The site on this ArsR family transcriptional regulator posed a problem of mixed chemistry. Aromatic and aliphatic side chains lay among acids and amides, across helices, loops and a strand. A nanobody had to cover the nonpolar surface while leaving the polar groups beside it with hydrogen-bond partners or access to water. All structures and binding effects here were computed from modelled interfaces, and none was measured.

Target sequence: MQEIHEMAEQFKLLGDKTRLTMLALLKERALCVYEIVELLDTSQPNASQHLRKLKDAGLVIETRKGQWIYYSLNVENKPYIHAVLSHIPSLKEKTDQMNNNCCE

Starting nanobody: QVQLVESGGGLVQPGGSLRLSCAASGFTFSDYMMTWVRQAPGKGPEWIAVILNNGPAKRTDSTKGRFTISRDNAKNTLYLQMTSLKPEDTALYYCAKGGPGLRGLDPAYRGPGTQVTVSS

Here is the predicted structure of the unmutated complex.
Amino acid sequence: MQEIHEMAEQFKLLGDKTRLTMLALLKERALCVYEIVELLDTSQPNASQHLRKLKDAGLVIETRKGQWIYYSLNVENKPYIHAVLSHIPSLKEKTDQMNNNCCE
Amino acid sequence: QVQLVESGGGLVQPGGSLRLSCAASGFTFSDYMMTWVRQAPGKGPEWIAVILNNGPAKRTDSTKGRFTISRDNAKNTLYLQMTSLKPEDTALYYCAKGGPGLRGLDPAYRGPGTQVTVSS
Repeated sequence: MQEIHEMAEQFKLLGDKTRLTMLALLKERALCVYEIVELLDTSQPNASQHLRKLKDAGLVIETRKGQWIYYSLNVENKPYIHAVLSHIPSLKEKTDQMNNNCCE
Repeated sequence: QVQLVESGGGLVQPGGSLRLSCAASGFTFSDYMMTWVRQAPGKGPEWIAVILNNGPAKRTDSTKGRFTISRDNAKNTLYLQMTSLKPEDTALYYCAKGGPGLRGLDPAYRGPGTQVTVSS
């Protein structure tokens, strides 16, 4: 019963277009909050709210580098989440369009 | 509708300083990151600096620390402080809603720009 409950809570998080898109982008590489906001074309408070939900659920890891915050995918120990994301076509072309100077 | 109006450009001698301003309206300025971009004659757009809604900022290396971005959320205004100006800084400078990943910026997200000319 504990595993079903935990899985159901994680799937609720995936059932949001913004959060699912964030995870799909992070599948390509780690991104800073700046790149995520730009790729989603959304406000910073909206992006931060969704990233906090993903972080609190253990689906992403937040790392500071200087004054910038990086996010990286954290689903290696969650094979059903990994499997869901594997069905999403690659977003590498989108992430390759970013000017990466801003996150160093 | 996003509206951005730059000011503060002009003719300045090498080594001089200018402060550019960008007045913003038509969106919740304090929720968005903002960017300064320049375009010199015969060149593509070049991002200069970006600032997050709460103050953290990053500058392009090509200006070698001479330009500082800042913002005043209470006044809906973005700033670029330029010092030690060189002739190669001559360009149209414009502000944009969003980050530097918006290559070939859509006019709907930027202002018309202010001309900076650095010449003896």

Numbering ran sequentially along each chain, with no antibody scheme applied. Every substitution was made in the binder and compared with the working design, the best one up to that point.

## Step 1: P56->S

For P56->S in CDR2, predicted binding showed a loss relative to the starting design. Proline had rested against target Q67, whereas the serine variant could not be placed reliably on the target. Proline's ring restricts the backbone, so the loop may have lost some stiffness along with a nonpolar contact.

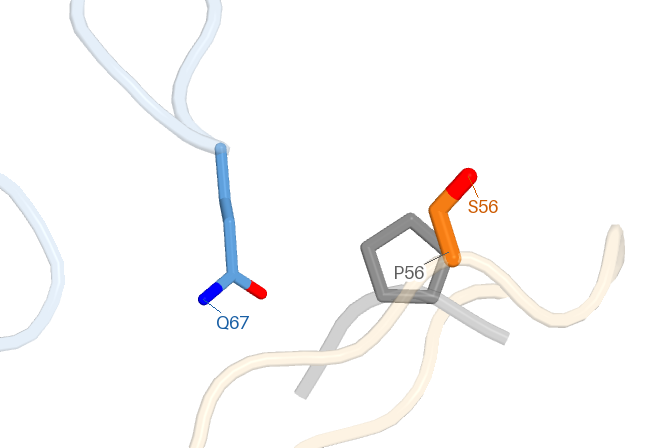
P56->S beside target Q67, with the old side chain gray, the new one orange and the target's residues blue. Dashes in these pictures mark polar contacts in a single prediction; only those that persist from model to model count as bonds in the text.

## Step 2: K58->R

Once K58->R was made in CDR2, the predicted interaction was about as strong as before. Arginine kept lysine's packing against target W68 and C102 but lost its hydrogen bond to the target N101 backbone. Binder W47 and P100 reached target C102, while target E38 gained binder R103 as a neighbor and lost binder M33. Either long, cationic side chain seemed acceptable, and lysine stayed.

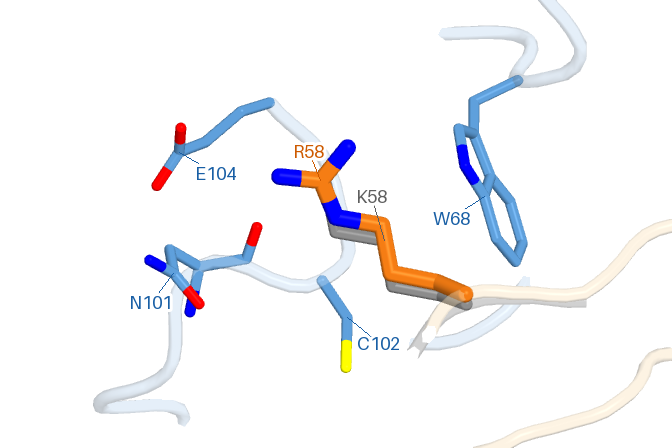
K58->R with target W68, N101, C102 and E104.

## Step 3: L102->D

For L102->D in CDR3, the computed binding verdict was unfavorable. Leucine had lain against target E38, and no dependable pose emerged with aspartate. Repulsion between neighboring carboxylates was a plausible cause.

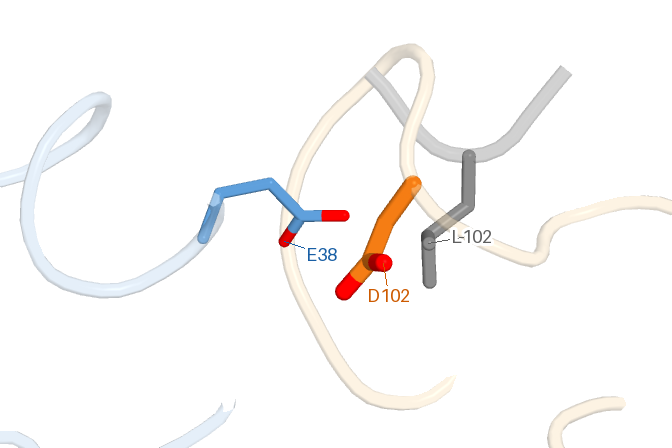
L102->D near target E38, with the variant laid onto the earlier design's pose.

## Step 4: G104->I

Carrying G104->I in CDR3, the modelled complex appeared less stable than the working design. Glycine had made no consistent target contact, and the variant's placement was uncertain, so contacts did not explain the loss. The loop may have needed a backbone shape that a branched residue could not easily adopt.

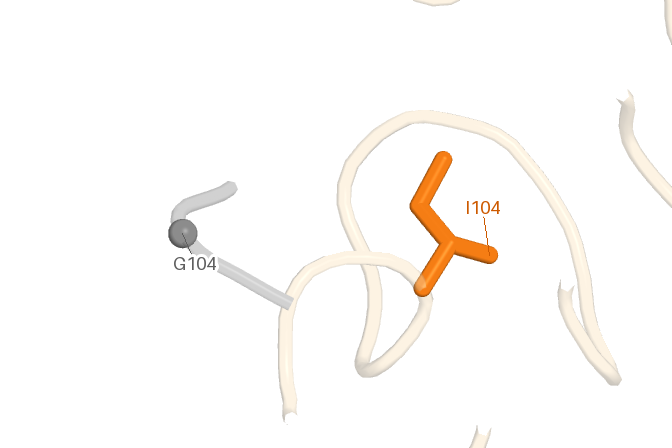
G104->I laid onto the earlier design's pose, with no target residue close enough to draw.

## Step 5: A57->W

The model estimated that A57->W in CDR2 boosted binding. Tryptophan kept alanine's backbone hydrogen bond to target Q67 and added no steady contact of its own. Next door, binder K58 traded a hydrogen bond to the backbone of target N101 for one to that of C102. A small loop adjustment was possible, but the contacts left the gain largely unexplained. W57 entered the working design.

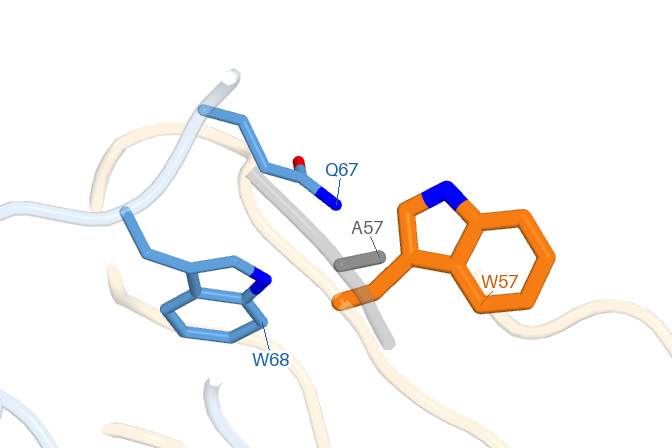
A57->W with target Q67 and W68.

## Step 6: P100->G

Predicted binding for P100->G in CDR3 showed a gain over the working design. Proline had packed against target Y34, while glycine only grazed target E38. The new interactions arose elsewhere: the binder G99 backbone hydrogen-bonded to target Y34, binder R103 formed a salt bridge with target E38, and binder K58 met target N101. Removing the ring probably let CDR3 settle with its polar groups better placed. G100 was carried forward.

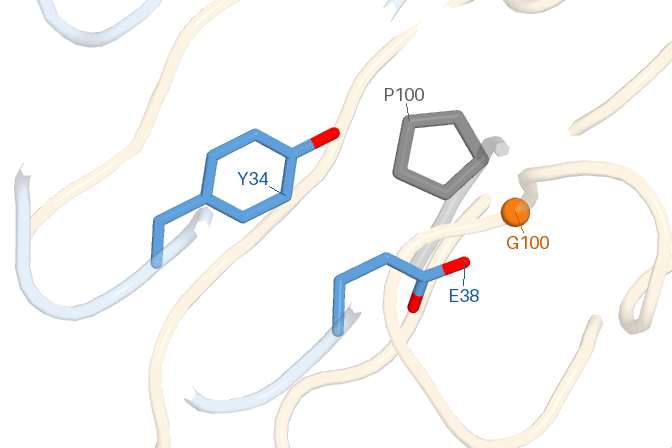
P100->G with target Y34 and E38.

## Step 7: N53->Q

With N53->Q made in CDR2, the predicted interaction was severely undermined. Asparagine had nestled against target Q44, hydrogen-bonding through both backbone and side chain. The glutamine variant found no convincing pose. Glutamine carries the same amide one methylene farther out, which suggested that the group's exact reach mattered.

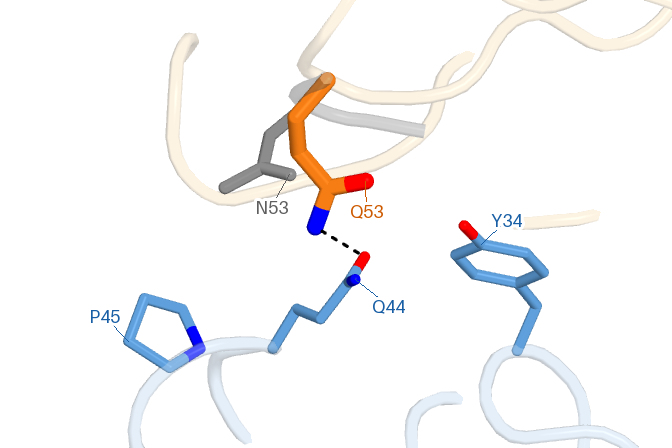
N53->Q with target Y34, Q44 and P45.

## Step 8: G101->F

The computed verdict on G101->F in CDR3 was strongly favorable. The backbone hydrogen bond to target E38 survived, and the new ring lay against target M98 and N101. Binder K58 added packing with target Y34 and a hydrogen bond to target N101, although binder G99 lost its bond to Y34. Covering surface that glycine could not reach, including a nonpolar methionine, likely drove the gain. F101 joined W57 and G100 in the working design.

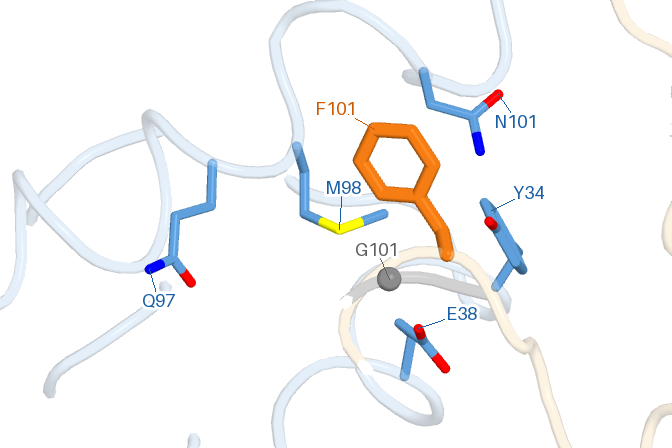
G101->F with target Y34, E38, Q97, M98 and N101.

## Step 9: F101->L

Carrying F101->L in CDR3, the modelled complex appeared about as stable as the working design. Leucine preserved the backbone bond to target E38 and the packing against target M98 and N101. Binder G99 regained its bond to target Y34, while binder K58 gave up the contacts it had just added. Hydrophobic bulk seemed sufficient here, with or without an aromatic ring. F101 was retained.

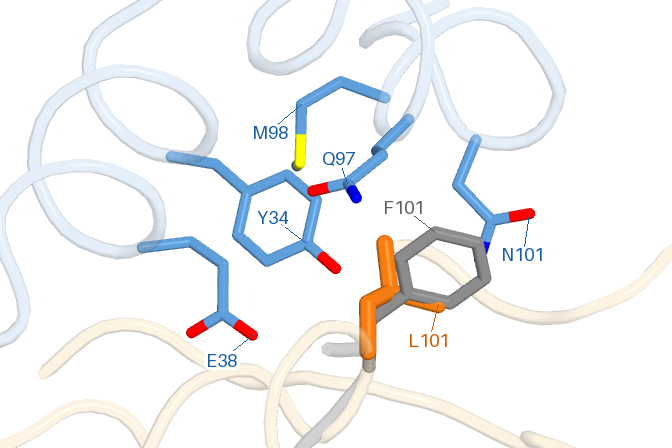
F101->L with target Y34, E38, Q97, M98 and N101.

## Step 10: K58->N

The model estimated that K58->N in CDR2 sharply diminished binding. Lysine had stretched across target Y34 and W68 and hydrogen-bonded to target N101 and C102. Asparagine held no lasting contact, and the pose shifted. Binder M33 let go of target Q44 and framework W47 left target N101, while binder W57 and F101 found new packing. Given the earlier tolerance of arginine, this position appeared to need length, positive charge or both.

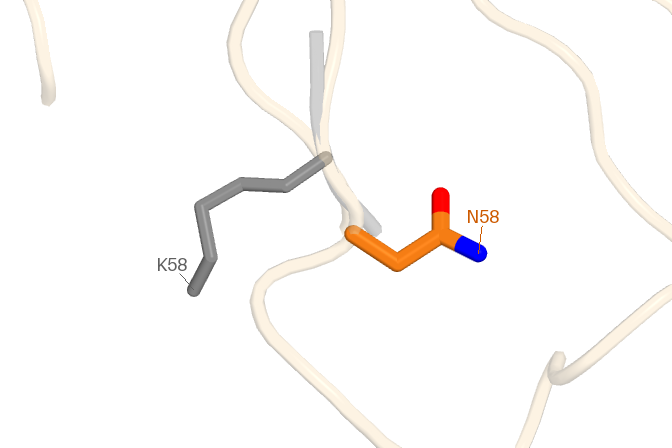
K58->N with the old binder laid onto the new pose and no target residue close enough to draw.

## Step 11: G99->F

For G99->F in CDR3, predicted binding showed a large loss. Phenylalanine kept glycine's backbone bond to target E38 and added packing against target Y34, E38, M98 and C102. However, binder M33, W47 and V50 lost their packing with target Q44, N101 and Y34, respectively. The ring may have acted as a wedge, collecting contacts of its own while disturbing the fit around it.

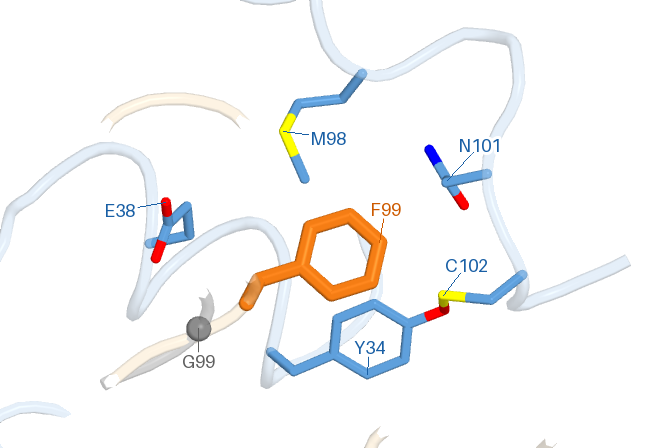
G99->F with target Y34, E38, M98, N101 and C102.

## Step 12: L52->T

Once L52->T was made in CDR2, the predicted interaction was greatly weakened. Leucine had spanned target Y34, Q44 and W68, but threonine reached only Y34. Binder M33 also lost its hold on target Q44, and new packing by binder W57 did not compensate. The shorter, more polar side chain probably underfilled the space beside the target's aromatic rings.

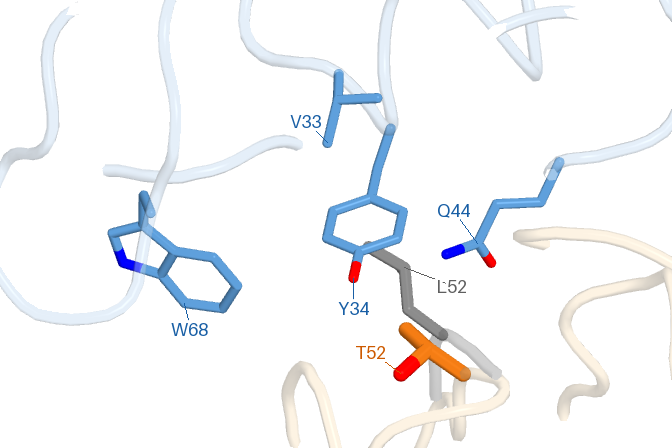
L52->T with target V33, Y34, Q44 and W68.

## Step 13: Y32->F

For Y32->F in CDR1, the computed binding verdict was neutral. Both rings sat against target S43, and no other contact changed. The hydroxyl seemed to contribute little, and Y32 stayed in the working design.

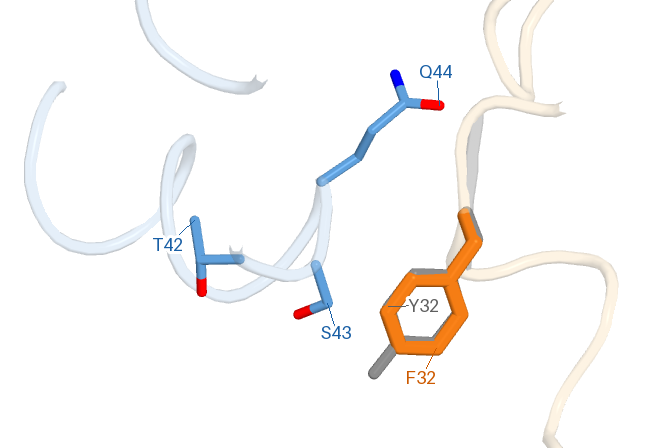
Y32->F with target T42, S43 and Q44.

## Step 14: R103->N

With R103->N in CDR3, the modelled complex appeared roughly as stable as the working design. Arginine had hydrogen-bonded to the target E38 backbone and formed a salt bridge with target D41, whereas asparagine merely brushed both residues. Charge pairs can yield little net benefit once the cost of shedding water is paid, which may have applied here. R103 was kept.

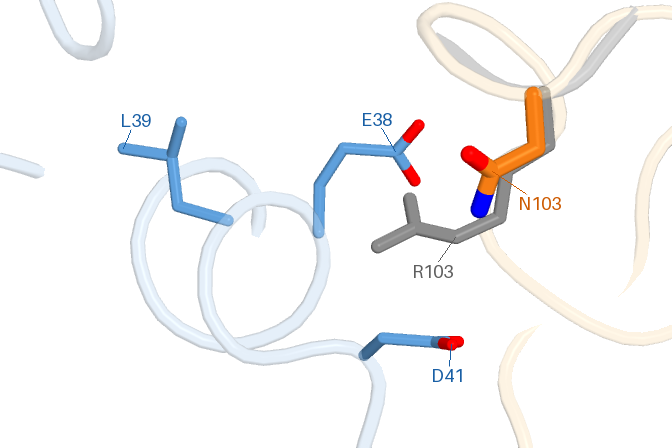
R103->N with target E38, L39 and D41.

## Step 15: M33->W

The model estimated that M33->W in CDR1 greatly diminished binding. Methionine had fitted among target Y34, V37, E38 and Q44. Tryptophan reached target W68 but left E38, and a side-chain hydrogen bond to Q44 replaced the backbone one. Binder V50 and L52 lost their packing with target Y34 and Q44, respectively. The rigid indole was probably too bulky for a space that flexible methionine could follow.

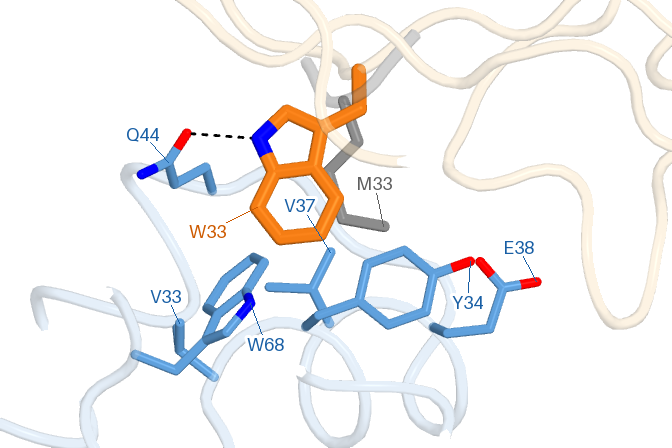
M33->W with target V33, Y34, V37, E38, Q44 and W68.

## Step 16: L102->T

Predicted binding for L102->T in CDR3 was about level with the working design. Leucine by now touched target E38, L39, Q97 and M98. Threonine kept only the packing and backbone bond with E38, but added a side-chain hydrogen bond to it, perhaps offsetting the lost surface. Although aspartate had been tried in an earlier design, the contrast suggested that negative charge was more troublesome here than small size. L102 remained.

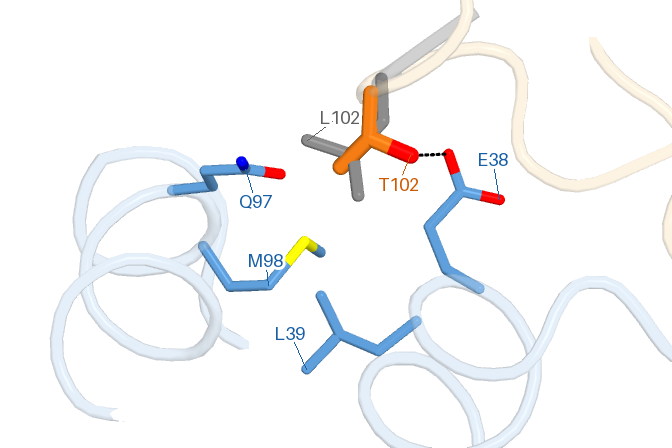
L102->T with target E38, L39, Q97 and M98.

## Step 17: N53->L

Once N53->L was made in CDR2, the predicted interaction was badly undermined. Leucine lay against target Q44 and P45 but made none of asparagine's hydrogen bonds, and binder M33 also lost its backbone bond and packing with Q44. Together with the glutamine result, this implied that the position needed both an amide and asparagine's reach.

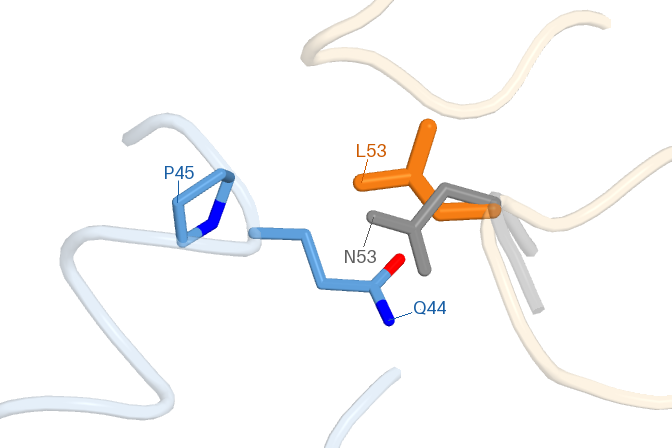
N53->L with target Q44 and P45.

## The resulting design

The best design carried A57->W + P100->G + G101->F. Its predicted binding was far better than that of the start, and its interface was modelled with confidence.

Final nanobody: QVQLVESGGGLVQPGGSLRLSCAASGFTFSDYMMTWVRQAPGKGPEWIAVILNNGPWKRTDSTKGRFTISRDNAKNTLYLQMTSLKPEDTALYYCAKGGGFLRGLDPAYRGPGTQVTVSS

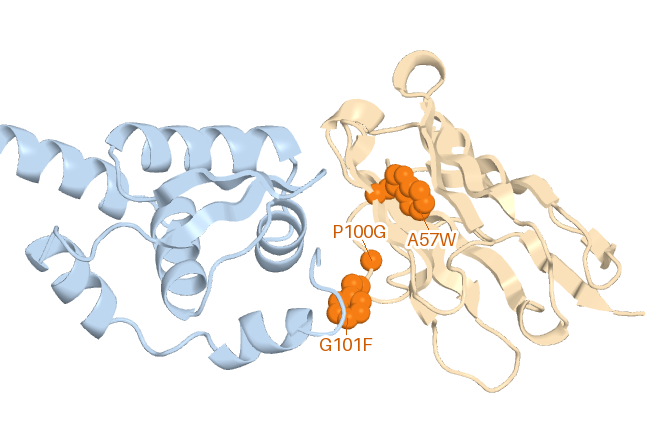
The whole final complex, with the target pale blue, the binder pale orange and the side chains that differ from the start as orange spheres.

## What the target wanted

The predictions favored a closely fitted CDR1 and CDR2 core around target Y34, Q44 and W68. On the binder, that meant flexible methionine at 33, leucine's nonpolar bulk at 52, asparagine's short amide at 53, proline at 56 and a long cationic side chain at 58. Tryptophan was preferred to alanine at 57, for unclear reasons.

In CDR3, they favored backbone hydrogen bonds to target E38, glycine at binder positions 99, 100 and 104, and phenylalanine or leucine at 101 to cover target M98 and N101. Binder positions 32, 102 and 103 were more forgiving, accepting phenylalanine, threonine and asparagine, respectively. The predictions argued against large rings at 33 or 99, short polar residues at 52 or 58, a longer or nonpolar side chain at 53, and an acid at 102 beside target E38.